Designing a minibinder for an NAD(P)-binding domain-containing protein

The target is an NAD(P)-binding domain-containing protein.

Target sequence: MTGKVIVFGAHGKVGQNLIKLLGKPSSKYATTAIVRNNEQAQTVKSLSNGPEISTQQLTLDNTTVKELAGIIKGHSAVVLTVGSAGKNLLQVDLDGVVKTFEASVQAQVRRLVLISAIHVEDRDKVDSSPIRNYCIAKHYADRILQLEFSDKLDFTILKPGLLADDPATGKVKIVTNKDDSGSVTRADVAQAIVTVLEDSKTYGKSYNFVNGDTPIESAFD

Starting binder: MGKYILKLIGEILDFFKDLYKITKDEEVKKKIKKMIKKVEKLKKEVEKIAKEGDDEESDKKILKLYRKQQKDNEEFMEEYKDDYFI

In silico complex, binder last:
């Protein structure tokens, strides 16, 4: 890992929390933030008190795999914290994310962290969800990554519960019982991303999690 | 059928209760609380129908009620989607 990270969805609420962490004075990371316009670029750059944040403007629904590969090339890791807020689940949350898996392979960047959602692997949970279409898109992106990219990418899938805007707690619970649920702060999700980023024990794995009592630094085994 | 749908209703209740806990806006919290009451009422109605019969007619009634609630849940979340997604 050379410490050069490209972040898709950087202007989103999880994304901005992540950029704050990657932009700390103590950070070892060179960061490229994917945004949709100049206003978003300025917002994201303003979050750093340390390393300068580079930006690139694009939208996943209008960008080819070849173009994405060119942008990803030279990075050490890809972070996907992408969502269209339900506005374009098919072309952004599903196909846009899958195109980025393909582009990561073409760019020869093996490390990928995907932000999904809790329990989207469970049919009953998806079918009963008040955000069912969002869960469907997350499930099939996860499934494609796991079934088609397991030998091509060193991925980690983070599957947080309901996202809250409270300050970070630094602590989570890994959920293994499908009847267990809850919420997690966006700040703690961002901390989880940084924690797993260089942790090879998390390669090829997925984790359902909520806020809890385990320090994030030791939660993802 | 009734037992399976009651399980799904329980999961819907858990979702909205968690949503209530993380929501800051008092007007939105009031609307979530109303939705929780609707889903609790649905649970009681499904329990009643399941107690009265375990036949195709009862299953049709239960599914119709459940599907209506599913639609209401999804419409509710569509209105507030910008607050709760990535």
């Amino acid at each position: 890992m050379t410490g050069k990270v490209i972040v898709f969805g950087a202007h989103g609420k999880v994304g901005q929390n992540l950029i704050k962490l990657l932009g700390k004075p103590s950070s070892k990371y060179a960061t490229t933030a994917i945004v949709r316009n100049n206003e978003q670029a300025q917002t994201v750059k303003s979050l750093s008190n340390g390393p300068e944040i580079s930006t690139q403007q694009l939208t996943l629904d209008n960008t080819t795999v070849k173009e994405l590969a060119g942008i990803i090339k030279g990075h050490s890791a890809v972070v996907l914290t992408v969502g269209s807020a339900g506005k374009n689940l098919l072309q952004v949350d599903l196909d846009g994310v899958v195109k980025t898996f393909e582009a990561s392979v073409q760019a020869q960047v093996r490390r990928l962290v995907l932000i999904s959602a809790i329990h989207v692997e469970d049919r009953d949970k998806v079918d009963s969800s008040p955000i069912r279409n969002y869960c469907i898109a997350k499930h099939y992106a996860d499934r494609i990554l796991q079934l088609e990219f397991s030998d091509k990418l060193d991925f980690t899938i983070l599957k947080p519960g309901l996202l809250a805007d409270d300050p970070a707690t630094g602590k989570v619970k890994i959920v293994t019982n499908k009847d267990d649920s809850g919420s997690v702060t966006r700040a703690d999700v961002a901390q989880a991303i940084v924690t797993v980023l260089e942790d090879s024990k998390t390669y090829g794995k997925s984790y359902n999690f909520v806020n809890g009592d385990t320090p994030i630094e030791s939660a993802f085994d | 059928m009734g037992k399976y749908i009651l399980k799904l209703i329980g999961e819907i209740l858990d979702f909205f209760k968690d949503l209530y806990k993380i929501t800051k806006d008092e007007e939105v919290k009031k609307k979530i609380k109303k939705m929780i009451k609707k889903v609790e009422k649905l649970k009681k109605e499904v329990e009643k129908i399941a107690k009265e019969g375990d036949d195709e007619e009862s299953d049709k009634k239960i599914l119709k009620l459940y599907r209506k609630q599913q639609k209401d849940n999804e419409e509710f979340m569509e209105e507030y989607k910008d607050d709760y997604f990535i």

All structures and binding effects here are computer predictions, not measurements.

1. What happens if the starting binder, our first template, takes L to F at position 19 and E to V at 74? Predicted binding stays about the same, so the template stands. Binder position 74 trades a salt bridge with target R132 for nonpolar contact with target P130, while F19 only grazes target L162. Losses and gains may cancel.

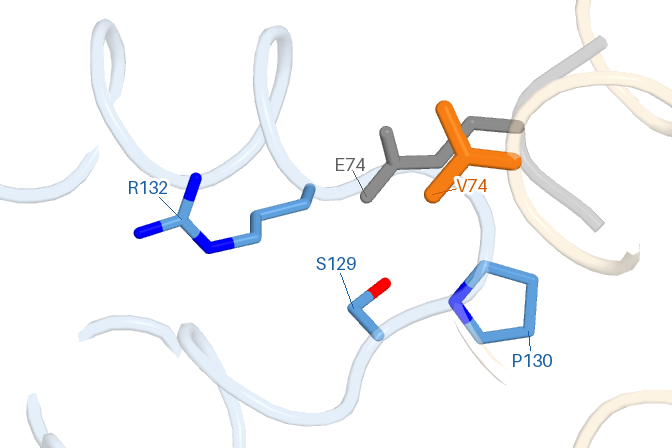
E to V at 74 near target P130 and R132, with the old side chain gray, the new one orange and target residues blue. These views use one predicted model apiece and draw its polar contacts as dashes; the discussion ignores those that don't recur across predictions.

2. How about L to R at position 8, F to L at 15, N to V at 73 and F to W at 85? This set is predicted to diminish binding sharply. Binder R8 pairs with target D124 but sits near the like-charged target K125. Positions 15 and 85 both lose target I131, so a poorly covered hydrophobic patch may share the blame.

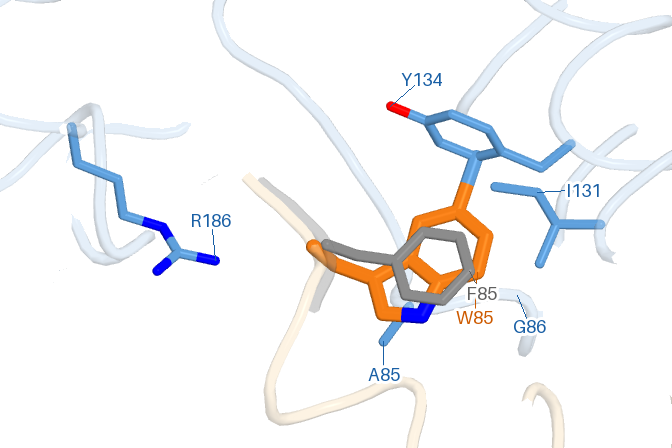
F to W at 85 beside target A85, I131 and Y134.

3. What follows from I to L at position 22 and E to W at 74? The pair is predicted to diminish binding. Binder L22 keeps the contacts with target L162 and A164, whereas W74 leaves target R132 for L89, I131 and N133. The bulky ring is the likelier culprit, although its new contacts show no obvious fault.

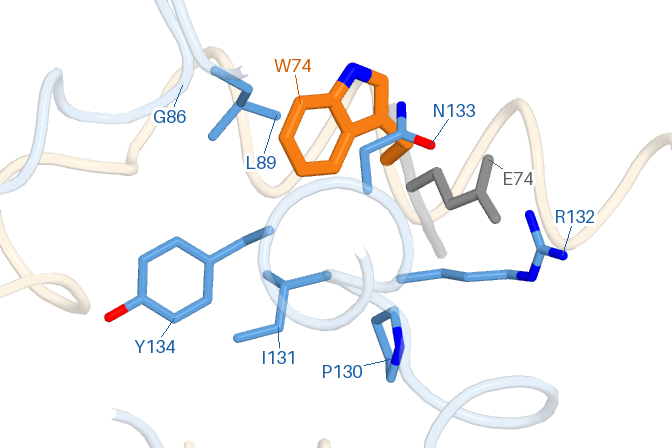
E to W at 74 among target L89, I131, R132 and N133.

4. Does D to E at position 18, with D to W at 82, make a difference? Hardly any is predicted. The longer binder E18 shifts its hydrogen bonding from target S181 and G182 to S183, while W82 gives up a backbone hydrogen bond to target K13. This polar stretch of the target seems to accept more than one bonding arrangement.

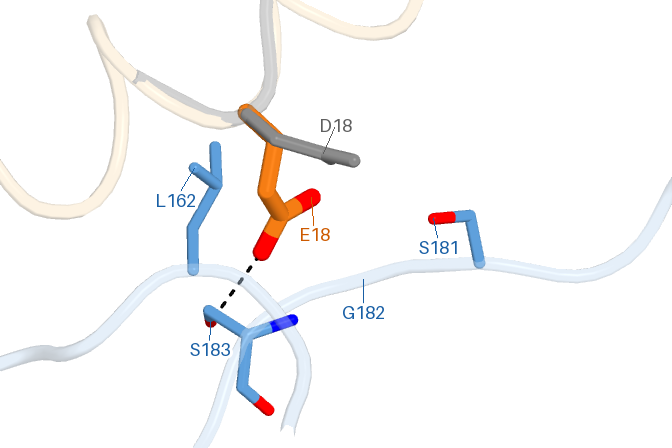
D to E at 18 alongside target S181, G182 and S183.

5. What if F becomes L at position 15 and F becomes A at 85? Together they are predicted to diminish binding. Binder L15 again falls short of target I131. The alanine keeps its backbone hydrogen bond to target R186 but no longer reaches target A85, I131 or Y134. Lost hydrophobic burial is a plausible cause, at either position or both.

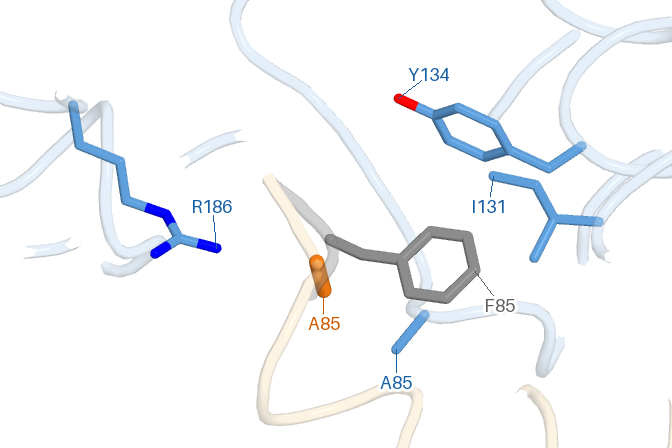
F to A at 85 facing target A85, I131, Y134 and R186.

6. How does the binder respond to D to Y at position 18 and N to I at 73? These changes are predicted to diminish binding greatly. Binder Y18 lies against target S181 and G182 without the aspartate's hydrogen bonds, while I73 still meets target P130. The missing bonds may matter, but round 2 also put a branched nonpolar residue at 73, so both changes are suspects.

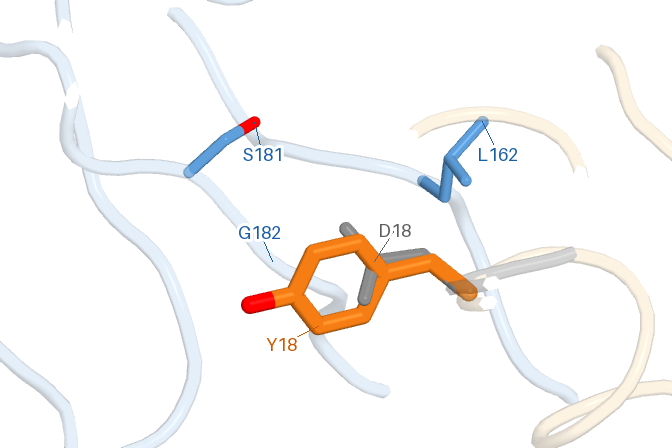
D to Y at 18 next to target S181 and G182.

7. What comes of L to M at position 19, E to D at 27, Q to N at 70 and K to G at 81? Predicted binding is essentially unchanged. Binder M19 still meets target L162, and position 27 remains without a lasting contact. N70 loses a hydrogen bond to the backbone of target D127, and the glycine loses target A85. A new salt bridge from binder D83 to target K13 may compensate.

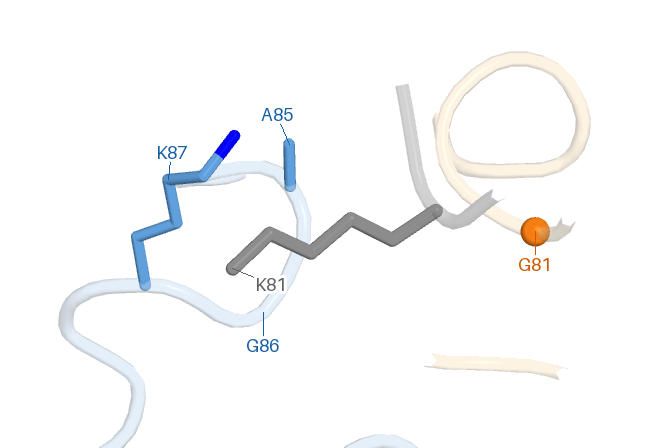
K to G at 81 near target A85, G86 and K87.

8. Now suppose F becomes V at position 15, again with Q to N at 70: what then? The combination is predicted to diminish binding sharply. Binder V15 retains target P130 but loses I131 and L162, and N70 holds no stable contact. Because N70 was tolerated in round 7, the shrunken side chain at 15 is the more probable cause.

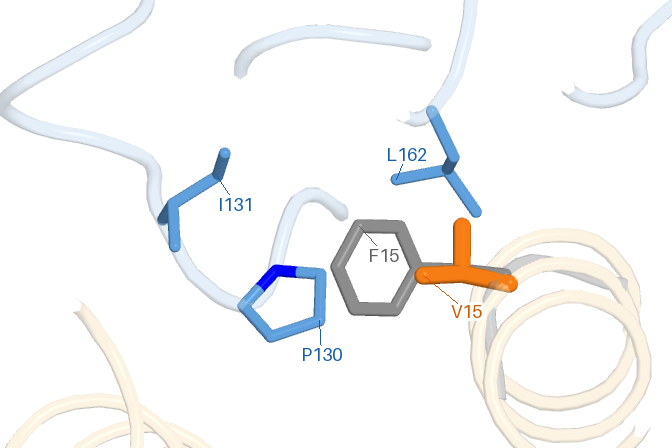
F to V at 15 opposite target P130, I131 and L162.

9. Where do F to L at position 15, F to N at 16, Y to H at 66 and Q to E at 70 lead? They are predicted to diminish binding severely. No reliable bound arrangement emerges, so new contacts cannot explain the result. In the template, binder F15 and F16 both cover target P130 and Q70 bonds to the backbone of target D127, so disturbing them together may undermine that region.

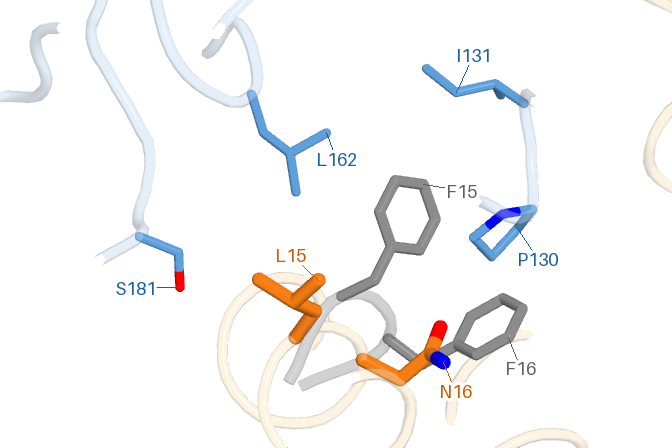
F to L at 15 and F to N at 16, overlaid on the template's pose near target P130, I131 and L162.

10. What about E to W at position 11 and E to M at 74? This pair is predicted to boost binding and becomes the template. Binder E11 had a salt bridge with target K125 but lay near the negative target D179. W11 instead rests against target D124, K125 and K178 and hydrogen-bonds to D179, plausibly turning a repulsion into an attraction. The flexible M74 lies along target P130 and R132, and binder Q70 gains hydrogen bonds to the backbone of target S128 and S129. Neither change is tested alone, so the credit cannot be divided.

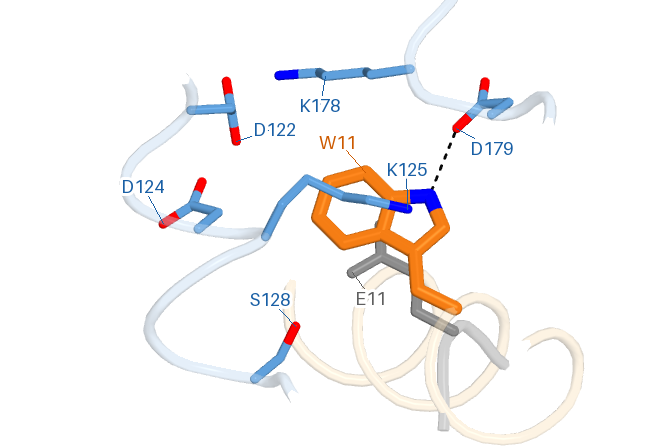
E to W at 11 amid target D124, K125, K178 and D179.

11. With W11 and M74 in place, what do N to D at position 73 and F to L at 85 do? They leave predicted binding roughly level. Binder D73 stays against target P130, and L85 preserves the phenylalanine's contacts with target A85, I131 and Y134. Position 85 apparently needs no aromatic ring.

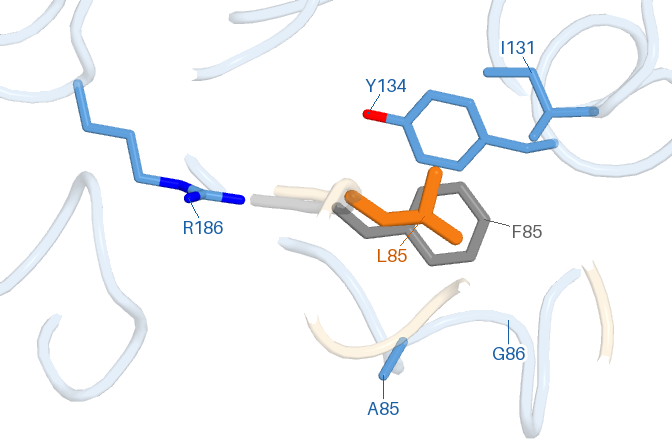
F to L at 85 beside target A85, I131 and Y134.

12. What is the effect of L to V at position 8, F to W at 15, D to N at 18 and Y to Q at 84? Little net effect is predicted. Binder W15 spans target P130, I131 and L162 as phenylalanine does, suggesting that a large ring supplies the needed reach. V8 still meets target S128, N18 keeps the hydrogen bond to target S181, and Q84 adds one to the backbone of target L163.

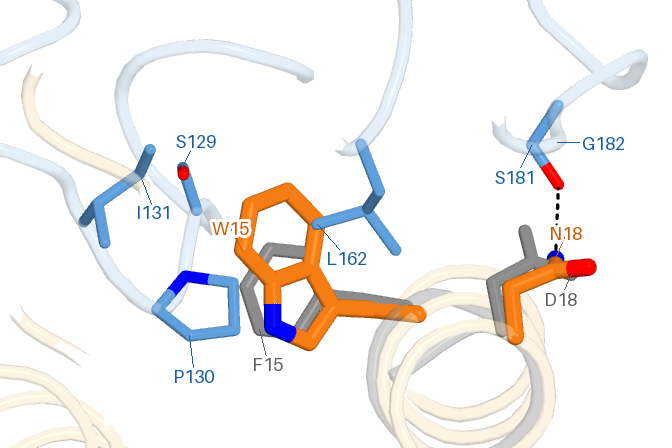
F to W at 15 and D to N at 18, with target P130, I131, L162 and S181.

13. How do L to F at position 19 and I to V at 86 fare? Predicted binding holds about steady. Binder F19 again only brushes target L162. The smaller V86 lets go of target T81 and I115 but keeps target V14, V82 and L163, which may be enough to seat the binder's tail.

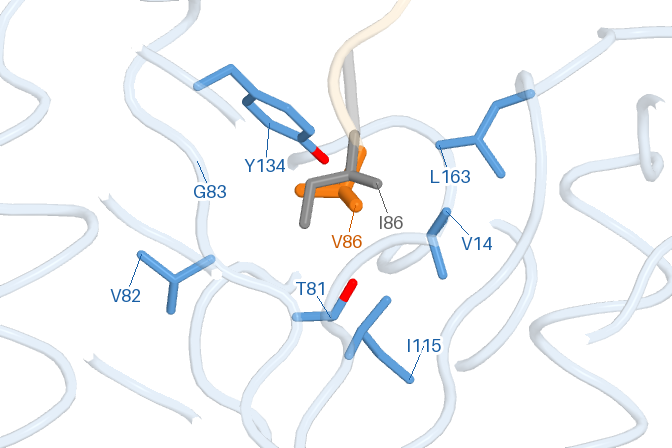
I to V at 86 among target V14, V82, I115 and L163.

14. What results from I to V at position 12, D to N at 18, L to T at 19 and D to E at 83? Binding is predicted to stay much as it is. Binder position 12 remains marginal, T19 largely withdraws from target L162, and E83 gains a backbone hydrogen bond to target R186. N18 again bonds to target S181, so hydrogen bonding seems more important there than charge.

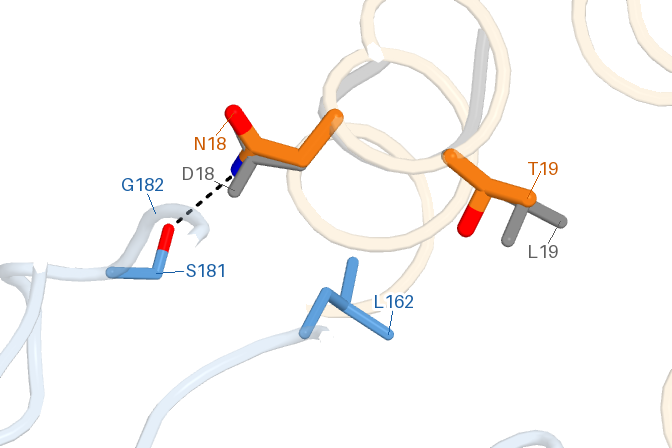
D to N at 18 and L to T at 19 near target L162, S181 and G182.

15. What happens with K to Q at position 81, D to E at 82, F to I at 85 and I to L at 86? The set is predicted to boost binding and becomes the template. Binder L86 keeps target V14, V82, I115 and L163, adds contact with Y134, and hydrogen-bonds through its backbone to target A85 and Y134. The longer E82 forms a salt bridge with target K87. Binder I85 holds target A85 and Y134 but releases I131, while Q81 makes only faint contact. A better-seated tail may explain the gain, though no change is isolated.

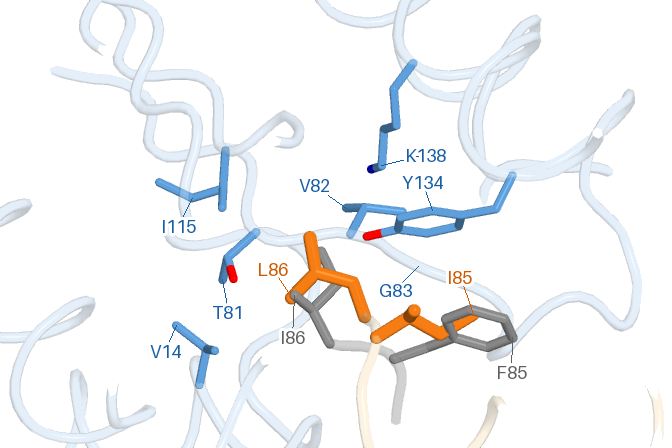
I to L at 86 and F to I at 85, with target V14, V82, I115 and Y134.

16. On this template, what do E to M at position 82 and L to F at 86 bring? They are predicted to diminish binding and are not kept. Uncharged binder M82 cannot form the salt bridge to target K87. F86 still meets target Y134 but loses V14, V82, I115 and L163, suggesting that the ring fits this pocket poorly. Either loss could contribute.

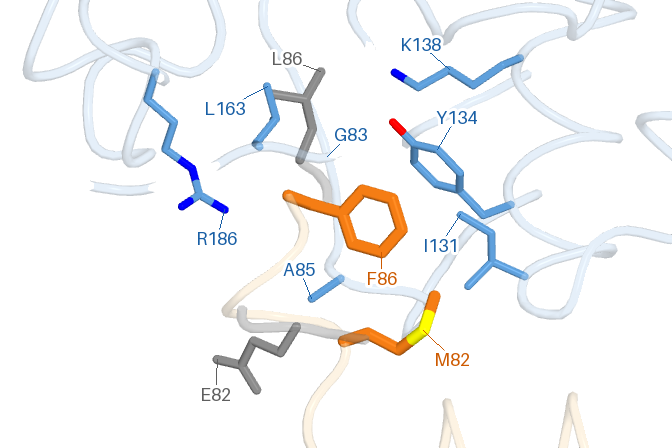
L to F at 86 and E to M at 82 near target A85, Y134, L163 and R186.

The best design is the template from round 15, carrying W11, M74, Q81, E82, I85 and L86. It has a confidently modelled interface and is predicted to bind far better than the starting binder.

Final binder: MGKYILKLIGWILDFFKDLYKITKDEEVKKKIKKMIKKVEKLKKEVEKIAKEGDDEESDKKILKLYRKQQKDNMEFMEEYQEDYIL

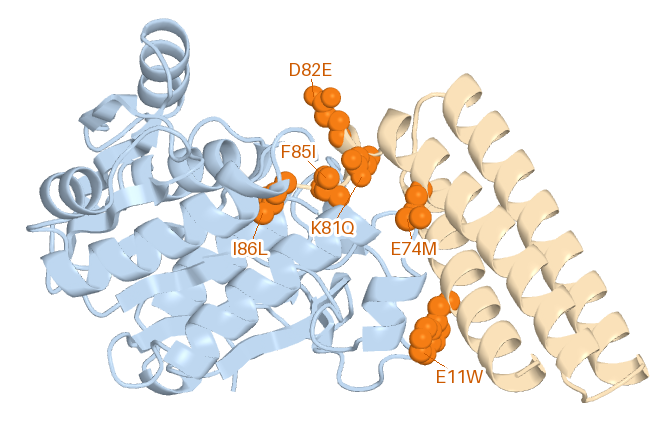
The final complex, with the target pale blue, the binder pale orange and side chains that differ from the start as orange spheres.

What does this target want from a binder? The predictions favor a large aromatic, F or W, at binder position 15 to span target P130, I131 and L162, with binder F16 and M77 also covering P130. They favor aliphatic residues in the tail: I or L at 85 against target Y134 (F also serves), and L at 86 in the pocket around target V14, I115 and L163. They also favor W11 by target K125 and D179 together with M74 by target P130 and R132. For polar contacts, they favor D, E or N at 18 beside target S181 to S183, and an acid at 82 facing target K87. Binder position 19 appears forgiving.

The predictions argue against L or V at 15 and, more tentatively, against Y at 18, V or I at 73, W at 74, A or W at 85, and F at 86. Each of these came with other changes, so these warnings are inferences.